The target is a DNA-binding helix-turn-helix protein from Leptospira alstonii, or possibly one domain of it: MEEKLNSFIEAKQYRDSNFRLSDLSLHLGISLHQTSCYLNQHKGISFNDFINHFRIEEAKRIILKSNHNINLNDIALASGFNSYTSFHRSFKKITGISPSRFGKASGGAP

The starting design is a minibinder of 67 residues: SLPELLAGASPVIRPRLEELAREVGEMPLEDQAAFRQLLREPGSGQDKLRRAKAFVHELRERREAAQ

Co-folded model of the target and the binder:
Amino acid sequence: MEEKLNSFIEAKQYRDSNFRLSDLSLHLGISLHQTSCYLNQHKGISFNDFINHFRIEEAKRIILKSNHNINLNDIALASGFNSYTSFHRSFKKITGISPSRFGKASGGAP
Amino acid sequence: SLPELLAGASPVIRPRLEELAREVGEMPLEDQAAFRQLLREPGSGQDKLRRAKAFVHELRERREAAQ
């Protein structure tokens, strides 16, 4: 179970915007209910929070590698979000600041 | 060719498209041809990435369901 979950993370499949709980269930070889229970009991989170955590960490990595001339819409898509609105909301929820502000802070703003 | 199909994609979008293309390159030639045709459709690099992600998602689902 944990090995299959780790292989999903290592393959960065969370960058697939269409990835659903049912897709994770198929990947793990267990039911939808068992998948949800595993995440709640073992990781203490919902599927949406699980997937968005990794998507936001990926977005942070892309921002940190990039120069100041980054297109945040491109980063949202590359990290697995369907829209900038959902990306912005999740980014603020997880990091406490907007993606634009994070980018400026990472770029060595005083 | 793949470089021509990815021309105009930003430095953030292009590597993602290249990764998806490599994954498709391990699939049957029929799927590879369909993927290339999908990338030839008009649109921005963002449009191409959305289409490519959806296409590869469907391929992954079919492969996993068959196992």
């Amino acid at each position: 179970m944990e090995e299959k979950l780790n292989s999903f993370i290592e393959a960065k499949q969370y960058r697939d915007s269409n990835f659903r709980l049912s897709d994770l269930s198929l990947h793990l070889g267990i039911s939808l209910h068992q998948t949800s229970c595993y995440l709640n009991q073992h990781k203490g989170i919902s599927f949406n929070d699980f997937i968005n955590h990794f998507r936001i960490e990926e977005a942070k990595r892309i921002i940190l590698k990039s120069n100041h001339n980054i297109n945040l819409n491109d980063i949202a898509l590359a990290s697995g979000f369907n829209s900038y609105t959902s990306f912005h909301r999740s980014f603020k929820k997880i990091t406490g600041i907007s993606p634009s502000r994070f980018g400026k802070a990472s770029g060595g703003a005083p | 060719s793949l470089p021509e199909l990815l021309a105009g994609a930003s430095p953030v979008i292009r590597p993602r498209l290249e990764e998806l293309a490599r994954e498709v390159g391990e699939m049957p030639l029929e799927d590879q041809a369909a993927f290339r045709q999908l990338l030839r459709e008009p649109g921005s690099g963002q449009d191409k990435l959305r289409r490519a992600k959806a296409f590869v998602h469907e391929l992954r689902e079919r492969r996993e369901a068959a196992q």

The site has a largely nonpolar patch, where the target's I62, I75, L77 and A78 lie beside the acidic D74, and a more polar stretch running from its R15 through the D16–N18 loop to D23 and H27. The binder meets these with helix 2, the loop before it, and helix 4. Every structure here, and every effect on binding, is predicted by computer rather than measured. Each variant carries one swap and is compared with the parent, the best design up to that point.

What happens with S10K, in the binder's loop before helix 2? Predicted binding is far weaker. In the parent, S10 makes a hydrogen bond to the target's D74, while the variant has no reliable placement on the target. Lysine might seem a natural partner for aspartate, but its charge sits at the end of a long chain, and this spot probably suits a short donor held close to the backbone.

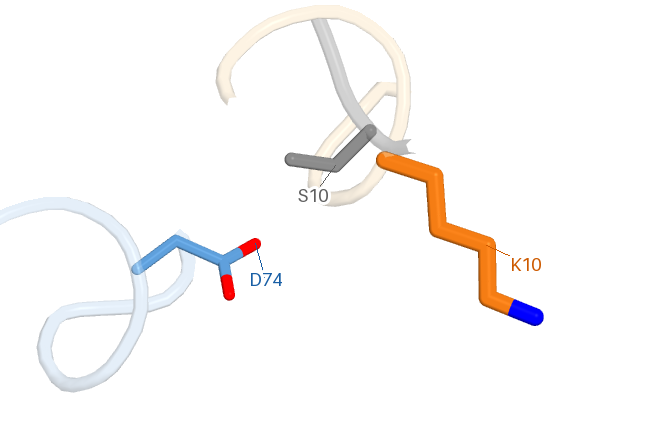
S10K near the target's D74, with the variant laid onto the parent's pose, the old side chain in gray, the new one in orange and target residues in blue. Only one of the repeated predictions is pictured each time, with dashes for its possible hydrogen bonds; the text goes by what most predictions agree on, which may be fewer bonds.

How does R60V, on the binder's helix 4, fare? It is predicted to destabilize the complex severely. R60 forms a salt bridge with the target's D16, and with valine there the model cannot settle on a bound arrangement. Valine has neither the reach nor the charge of arginine, and its branched shape is less at home in a helix, so the cost may involve the helix as well as the contact.

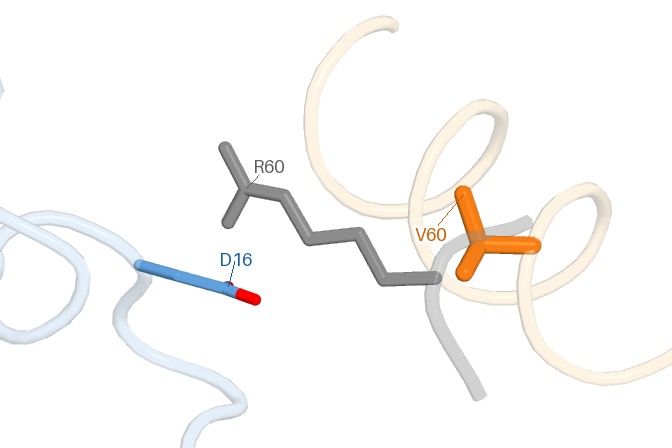
R60V, shown with the target's D16.

What about P15E, on the binder's helix 2? The modelled interaction gets stronger. Proline has no lasting contact with the target, whereas glutamate forms a salt bridge with the target's K65. The binder's R16 stops resting against the target's A78, but the balance is favorable. The new charge pair is a plausible reason, and removing a proline may also help the helix. This variant becomes the parent.

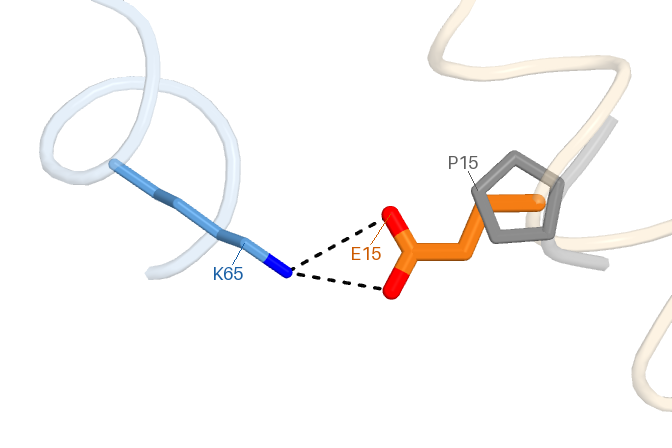
P15E, shown with the target's K65.

What does E61M do on the binder's helix 4? It is predicted to stabilize the complex. E61 holds a negative charge close to the target's D23, which is also negative. Methionine is about as long but uncharged, and it lies against that same aspartate. The likely benefit is that a repulsion gives way to simple packing. The parent now carries P15E+E61M.

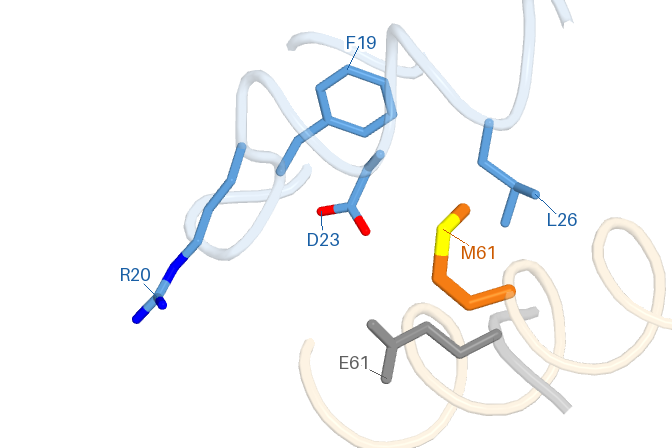
E61M among the target's F19, R20, D23 and L26.

And Q46R, earlier in the binder's helix 4? The swap is predicted to be neutral. Q46 hydrogen-bonds to the target's D74 and leans on its L77. Arginine keeps the L77 contact, forms a salt bridge with D74 and also touches the target's N73, while the binder's K53 gains a hydrogen bond to the backbone of the target's R15. Those additions bring no clear advantage, perhaps because glutamine already does what is needed here. The parent keeps Q46.

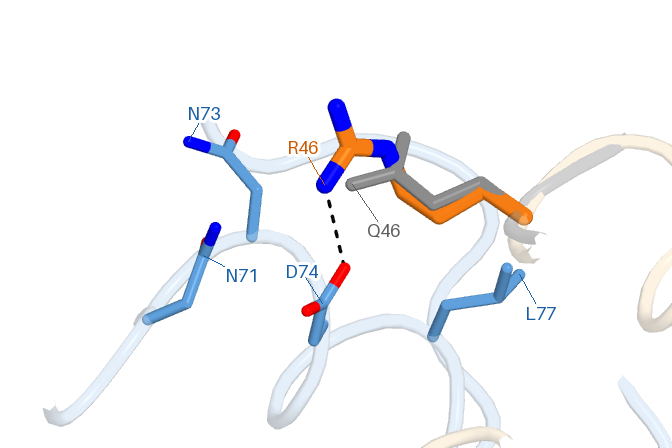
Q46R, shown with the target's N71, N73, D74 and L77.

What comes of V12Y, on the binder's helix 2? The modelled interaction gets much weaker. V12 nestles against the target's I62, D74 and I75, and the tyrosine variant yields no trustworthy complex. A rigid ring tipped with a hydroxyl is probably too bulky for the space that valine occupies. Valine stays.

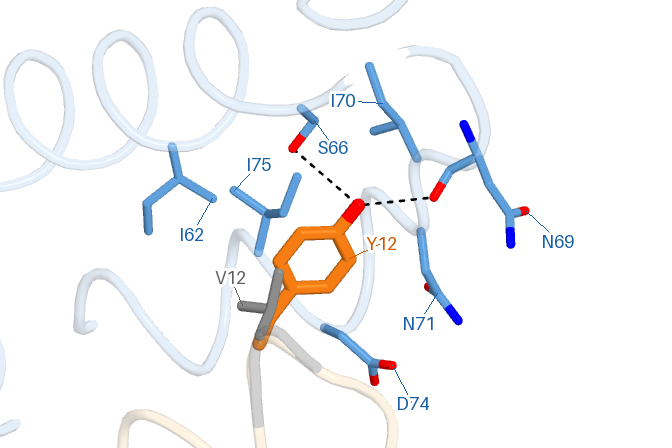
V12Y, shown with the target's I62, S66, N69, I70, N71, D74 and I75.

Does G45A, on the binder's helix 4, make a difference? It does: predicted binding is weaker. Neither glycine nor alanine keeps up any contact with the target. Elsewhere, the binder's H57 gains a hydrogen bond to the target's D23, and the binder's V12 loses touch with the target's D74. These shifts do not clearly explain the result, though an added methyl group might alter how the binder's own helices sit. The parent keeps its glycine.

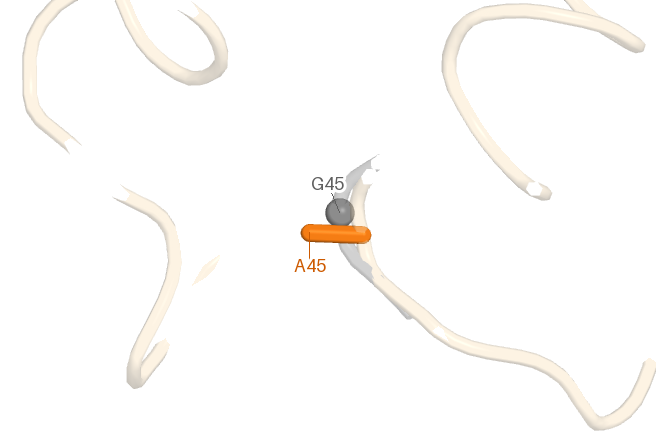
G45A, with no target residue near enough to be drawn.

What if the binder takes V12L? Predicted binding is essentially unchanged. Leucine retains valine's contacts with the target's I62, D74 and I75 and extends to its A78. The binder's R16 picks up a salt bridge with the target's E58, along with packing and a backbone hydrogen bond at A78, but the bridge between the binder's E15 and the target's K65 disappears. Set beside tyrosine, this suggests room for a modest aliphatic side chain, with no reward for the extra carbon. V12 remains.

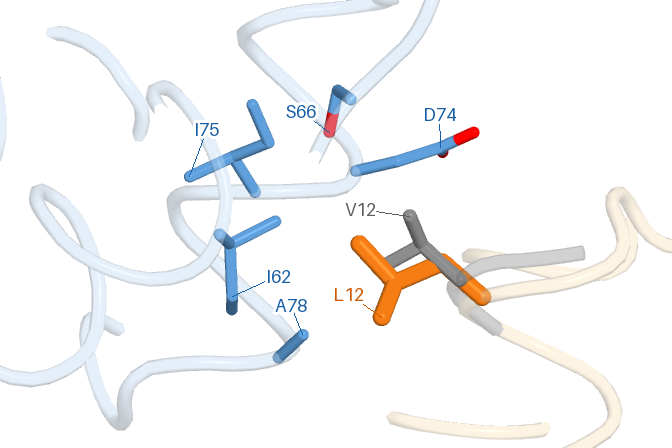
V12L among the target's I62, S66, D74, I75 and A78.

How does the complex respond to E19R, on the binder's helix 2? The swap is predicted to be strongly deleterious. E19 forms a salt bridge with the target's R15, and once the charge is reversed no dependable binding geometry emerges. Repulsion is the likely cause, since the new arginine would face the target's R15 with the binder's own R16 already close by.

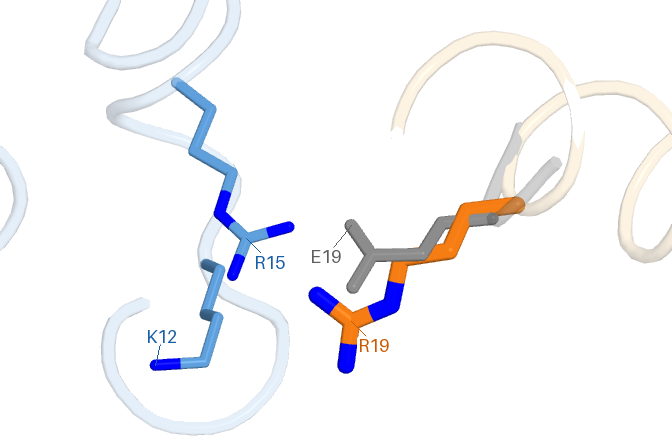
E19R, shown with the target's K12 and R15.

Where does I13E, on the same binder helix, lead? To far weaker predicted binding. I13 lies against the target's D74, and the glutamate variant cannot be placed on the target with any certainty. Touching a charged residue does not make a position suitable for a charge. This swap would remove a nonpolar surface and set one carboxylate beside another, and either could account for the loss.

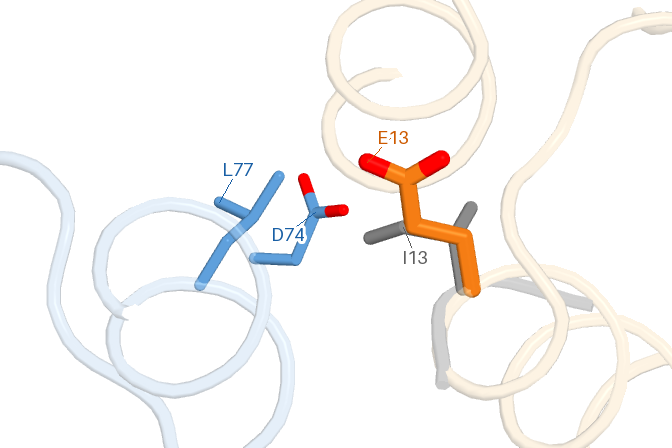
I13E near the target's D74 and L77, with the variant laid onto the parent's pose.

What is the effect of E19Y in the binder? The modelled interaction stays about as strong as the parent's. The salt bridge with the target's R15 goes, and tyrosine only grazes the target's A11 and R15. The binder's R16 gains the same contacts with the target's E58 and A78 as in V12L, while the binder's V12 parts from the target's I75 and its E15 from the target's K65. The bridge at position 19 thus seems dispensable, at least with this rearrangement, which points to the added positive charge as the trouble in E19R. The parent retains E19.

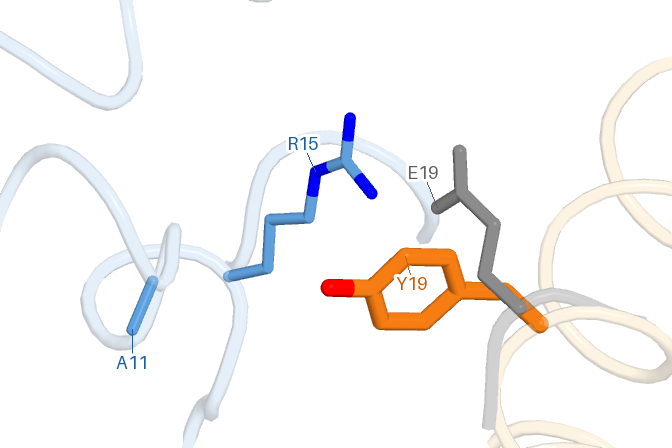
E19Y, shown with the target's A11 and R15.

How does R16F, on the binder's helix 2, turn out? Predicted binding is stronger. R16 presses against the target's R15, bringing two positive charges together. Phenylalanine keeps that contact without the charge and also rests on the target's A78, so relief of repulsion is a reasonable explanation. The binder's K53 gains a hydrogen bond to the backbone of the target's R15, while the binder's V12 loses the target's I75.

The salt bridge from the binder's R60 to the target's D16 also goes, which suggests that R60V costs more than that bridge alone. The parent becomes P15E+R16F+E61M.

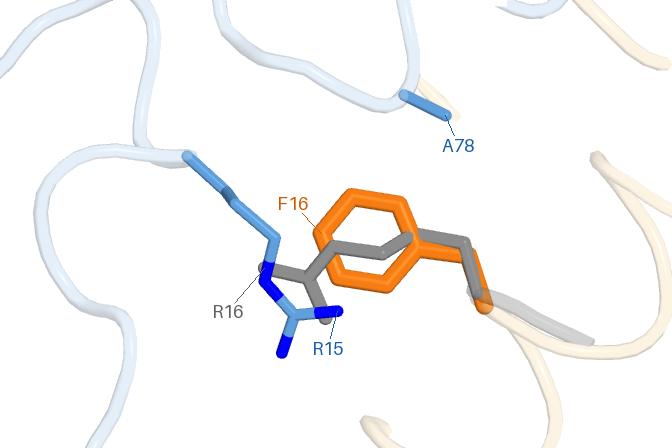
R16F, shown with the target's R15 and A78.

What does A9M bring to the binder's loop before helix 2? It is predicted to be neutral. Neither alanine nor methionine engages the target in a sustained way, although the binder's V12 regains contact with the target's I75. A larger nonpolar side chain presumably offers little when it has nothing to lie against. The swap is not carried forward.

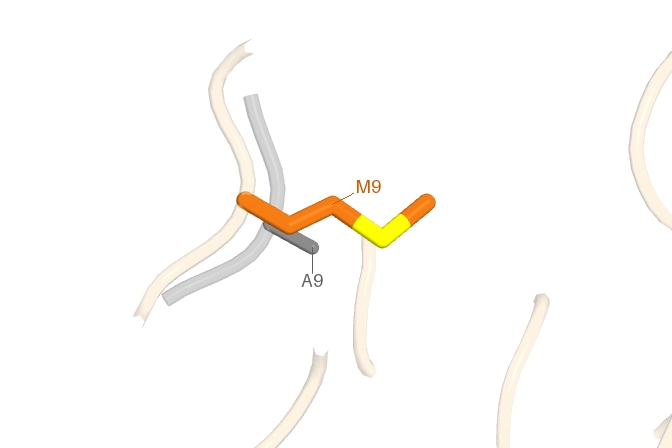
A9M, with no target residue within drawing range.

How about K53H, on the binder's helix 4? The modelled interaction gets weaker. K53 hydrogen-bonds to the target's S17 and to the backbone of its R15 and L77, linking the polar stretch to the nonpolar patch. Histidine makes none of these bonds and simply sits against the target's D16. Lysine's long, flexible chain ends in an amino group that can donate in several directions, which a shorter, rigid ring probably cannot match. K53 stays.

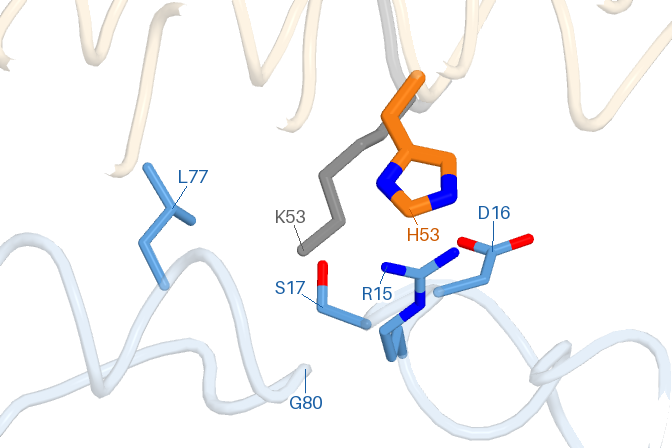
K53H among the target's R15, D16, S17, L77 and G80.

What follows from L49N, one turn earlier on that binder helix? The swap is predicted to destabilize the complex greatly. L49 meets the target's L77, leucine against leucine, and with asparagine the model finds no convincing way to dock the binder. A polar amide is likely a poor partner for this greasy surface, since it would give up hydrogen bonds to water with little in return.

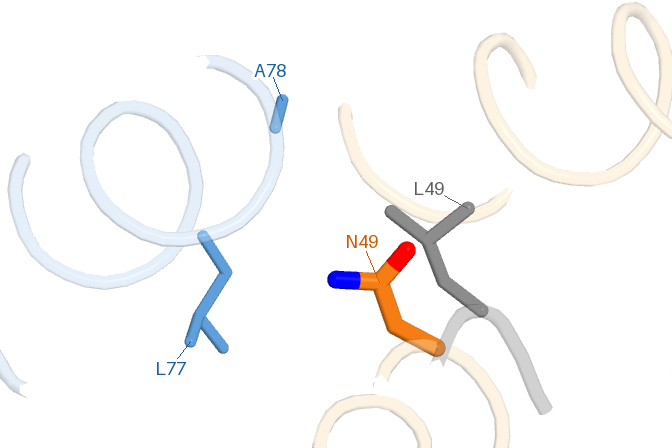
L49N, shown with the target's L77 and A78.

What happens when the binder takes F16S? Predicted binding holds about level. F16 lies across the target's R15 and A78, whereas serine only brushes A78, and the binder's V12 recovers its contact with the target's I75. If so small a residue does about as well as the ring, the gain from R16F probably owes more to removing arginine's charge than to aromatic packing. The parent keeps F16.

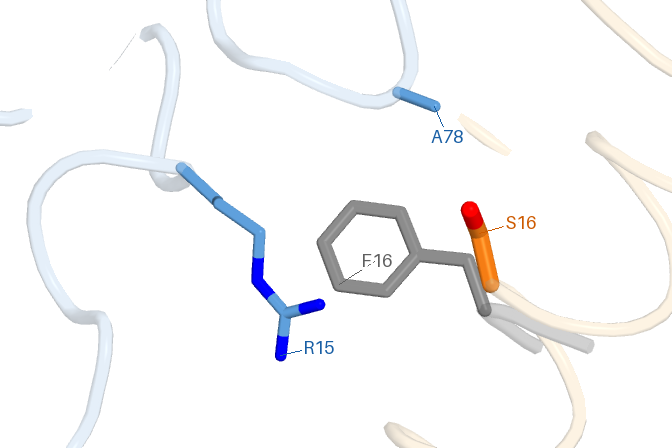
F16S, shown with the target's R15 and A78.

And what of E64P, near the end of the binder's helix 4? It is predicted to be highly deleterious. E64 rests on the target's L26 and H27 and hydrogen-bonds to H27, while proline maintains no contact with the target. Proline also lacks the backbone hydrogen that a helix uses for its own bonding, so a distorted helix may add to the loss. E64 stays.

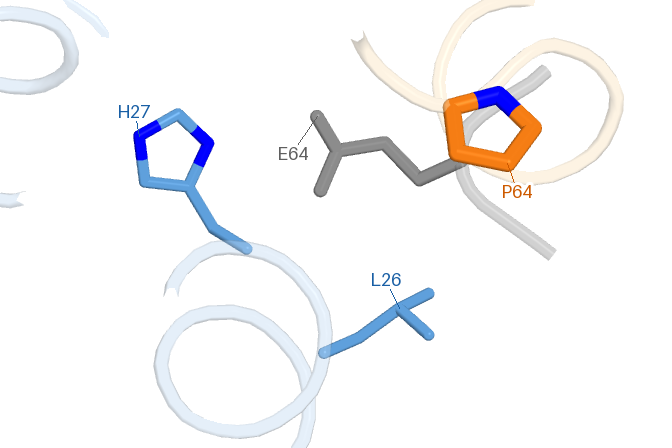
E64P, shown with the target's L26 and H27.

The best design overall is P15E+R16F+E61M, with a confidently modelled interface and predicted binding far stronger than that of the starting design: SLPELLAGASPVIREFLEELAREVGEMPLEDQAAFRQLLREPGSGQDKLRRAKAFVHELRMRREAAQ

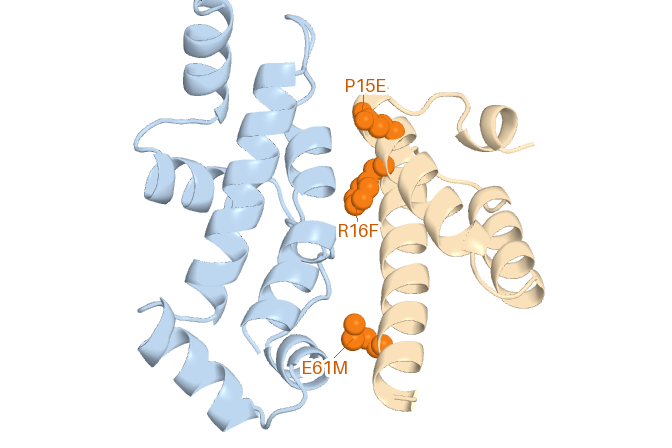
The whole final complex, with the target in pale blue, the binder in pale orange and the side chains that differ from the start as orange spheres.

What, then, does this target want from a binder? Around the target's I62, D74 and L77, the predictions favor compact nonpolar side chains: valine or leucine at binder position 12, isoleucine at 13 and leucine at 49. They favor a short hydrogen-bond donor at 10, and accept glutamine or arginine at 46, both facing the target's D74. Along helix 4, they favor keeping G45, the far-reaching donor K53, R60, and E64 against the target's H27. The binder's R50 and H57 also touch the target, but are untested.

The predicted gains appear to come mainly from matching charges: glutamate at binder position 15 for the target's K65, an uncharged residue at 16 beside its R15, and methionine at 61 beside its D23. The things to avoid, by the same predictions, are like charges facing the target's R15, D23 or D74, a long side chain at binder position 10, a bulky ring at 12, a polar residue at 49 and proline at 64.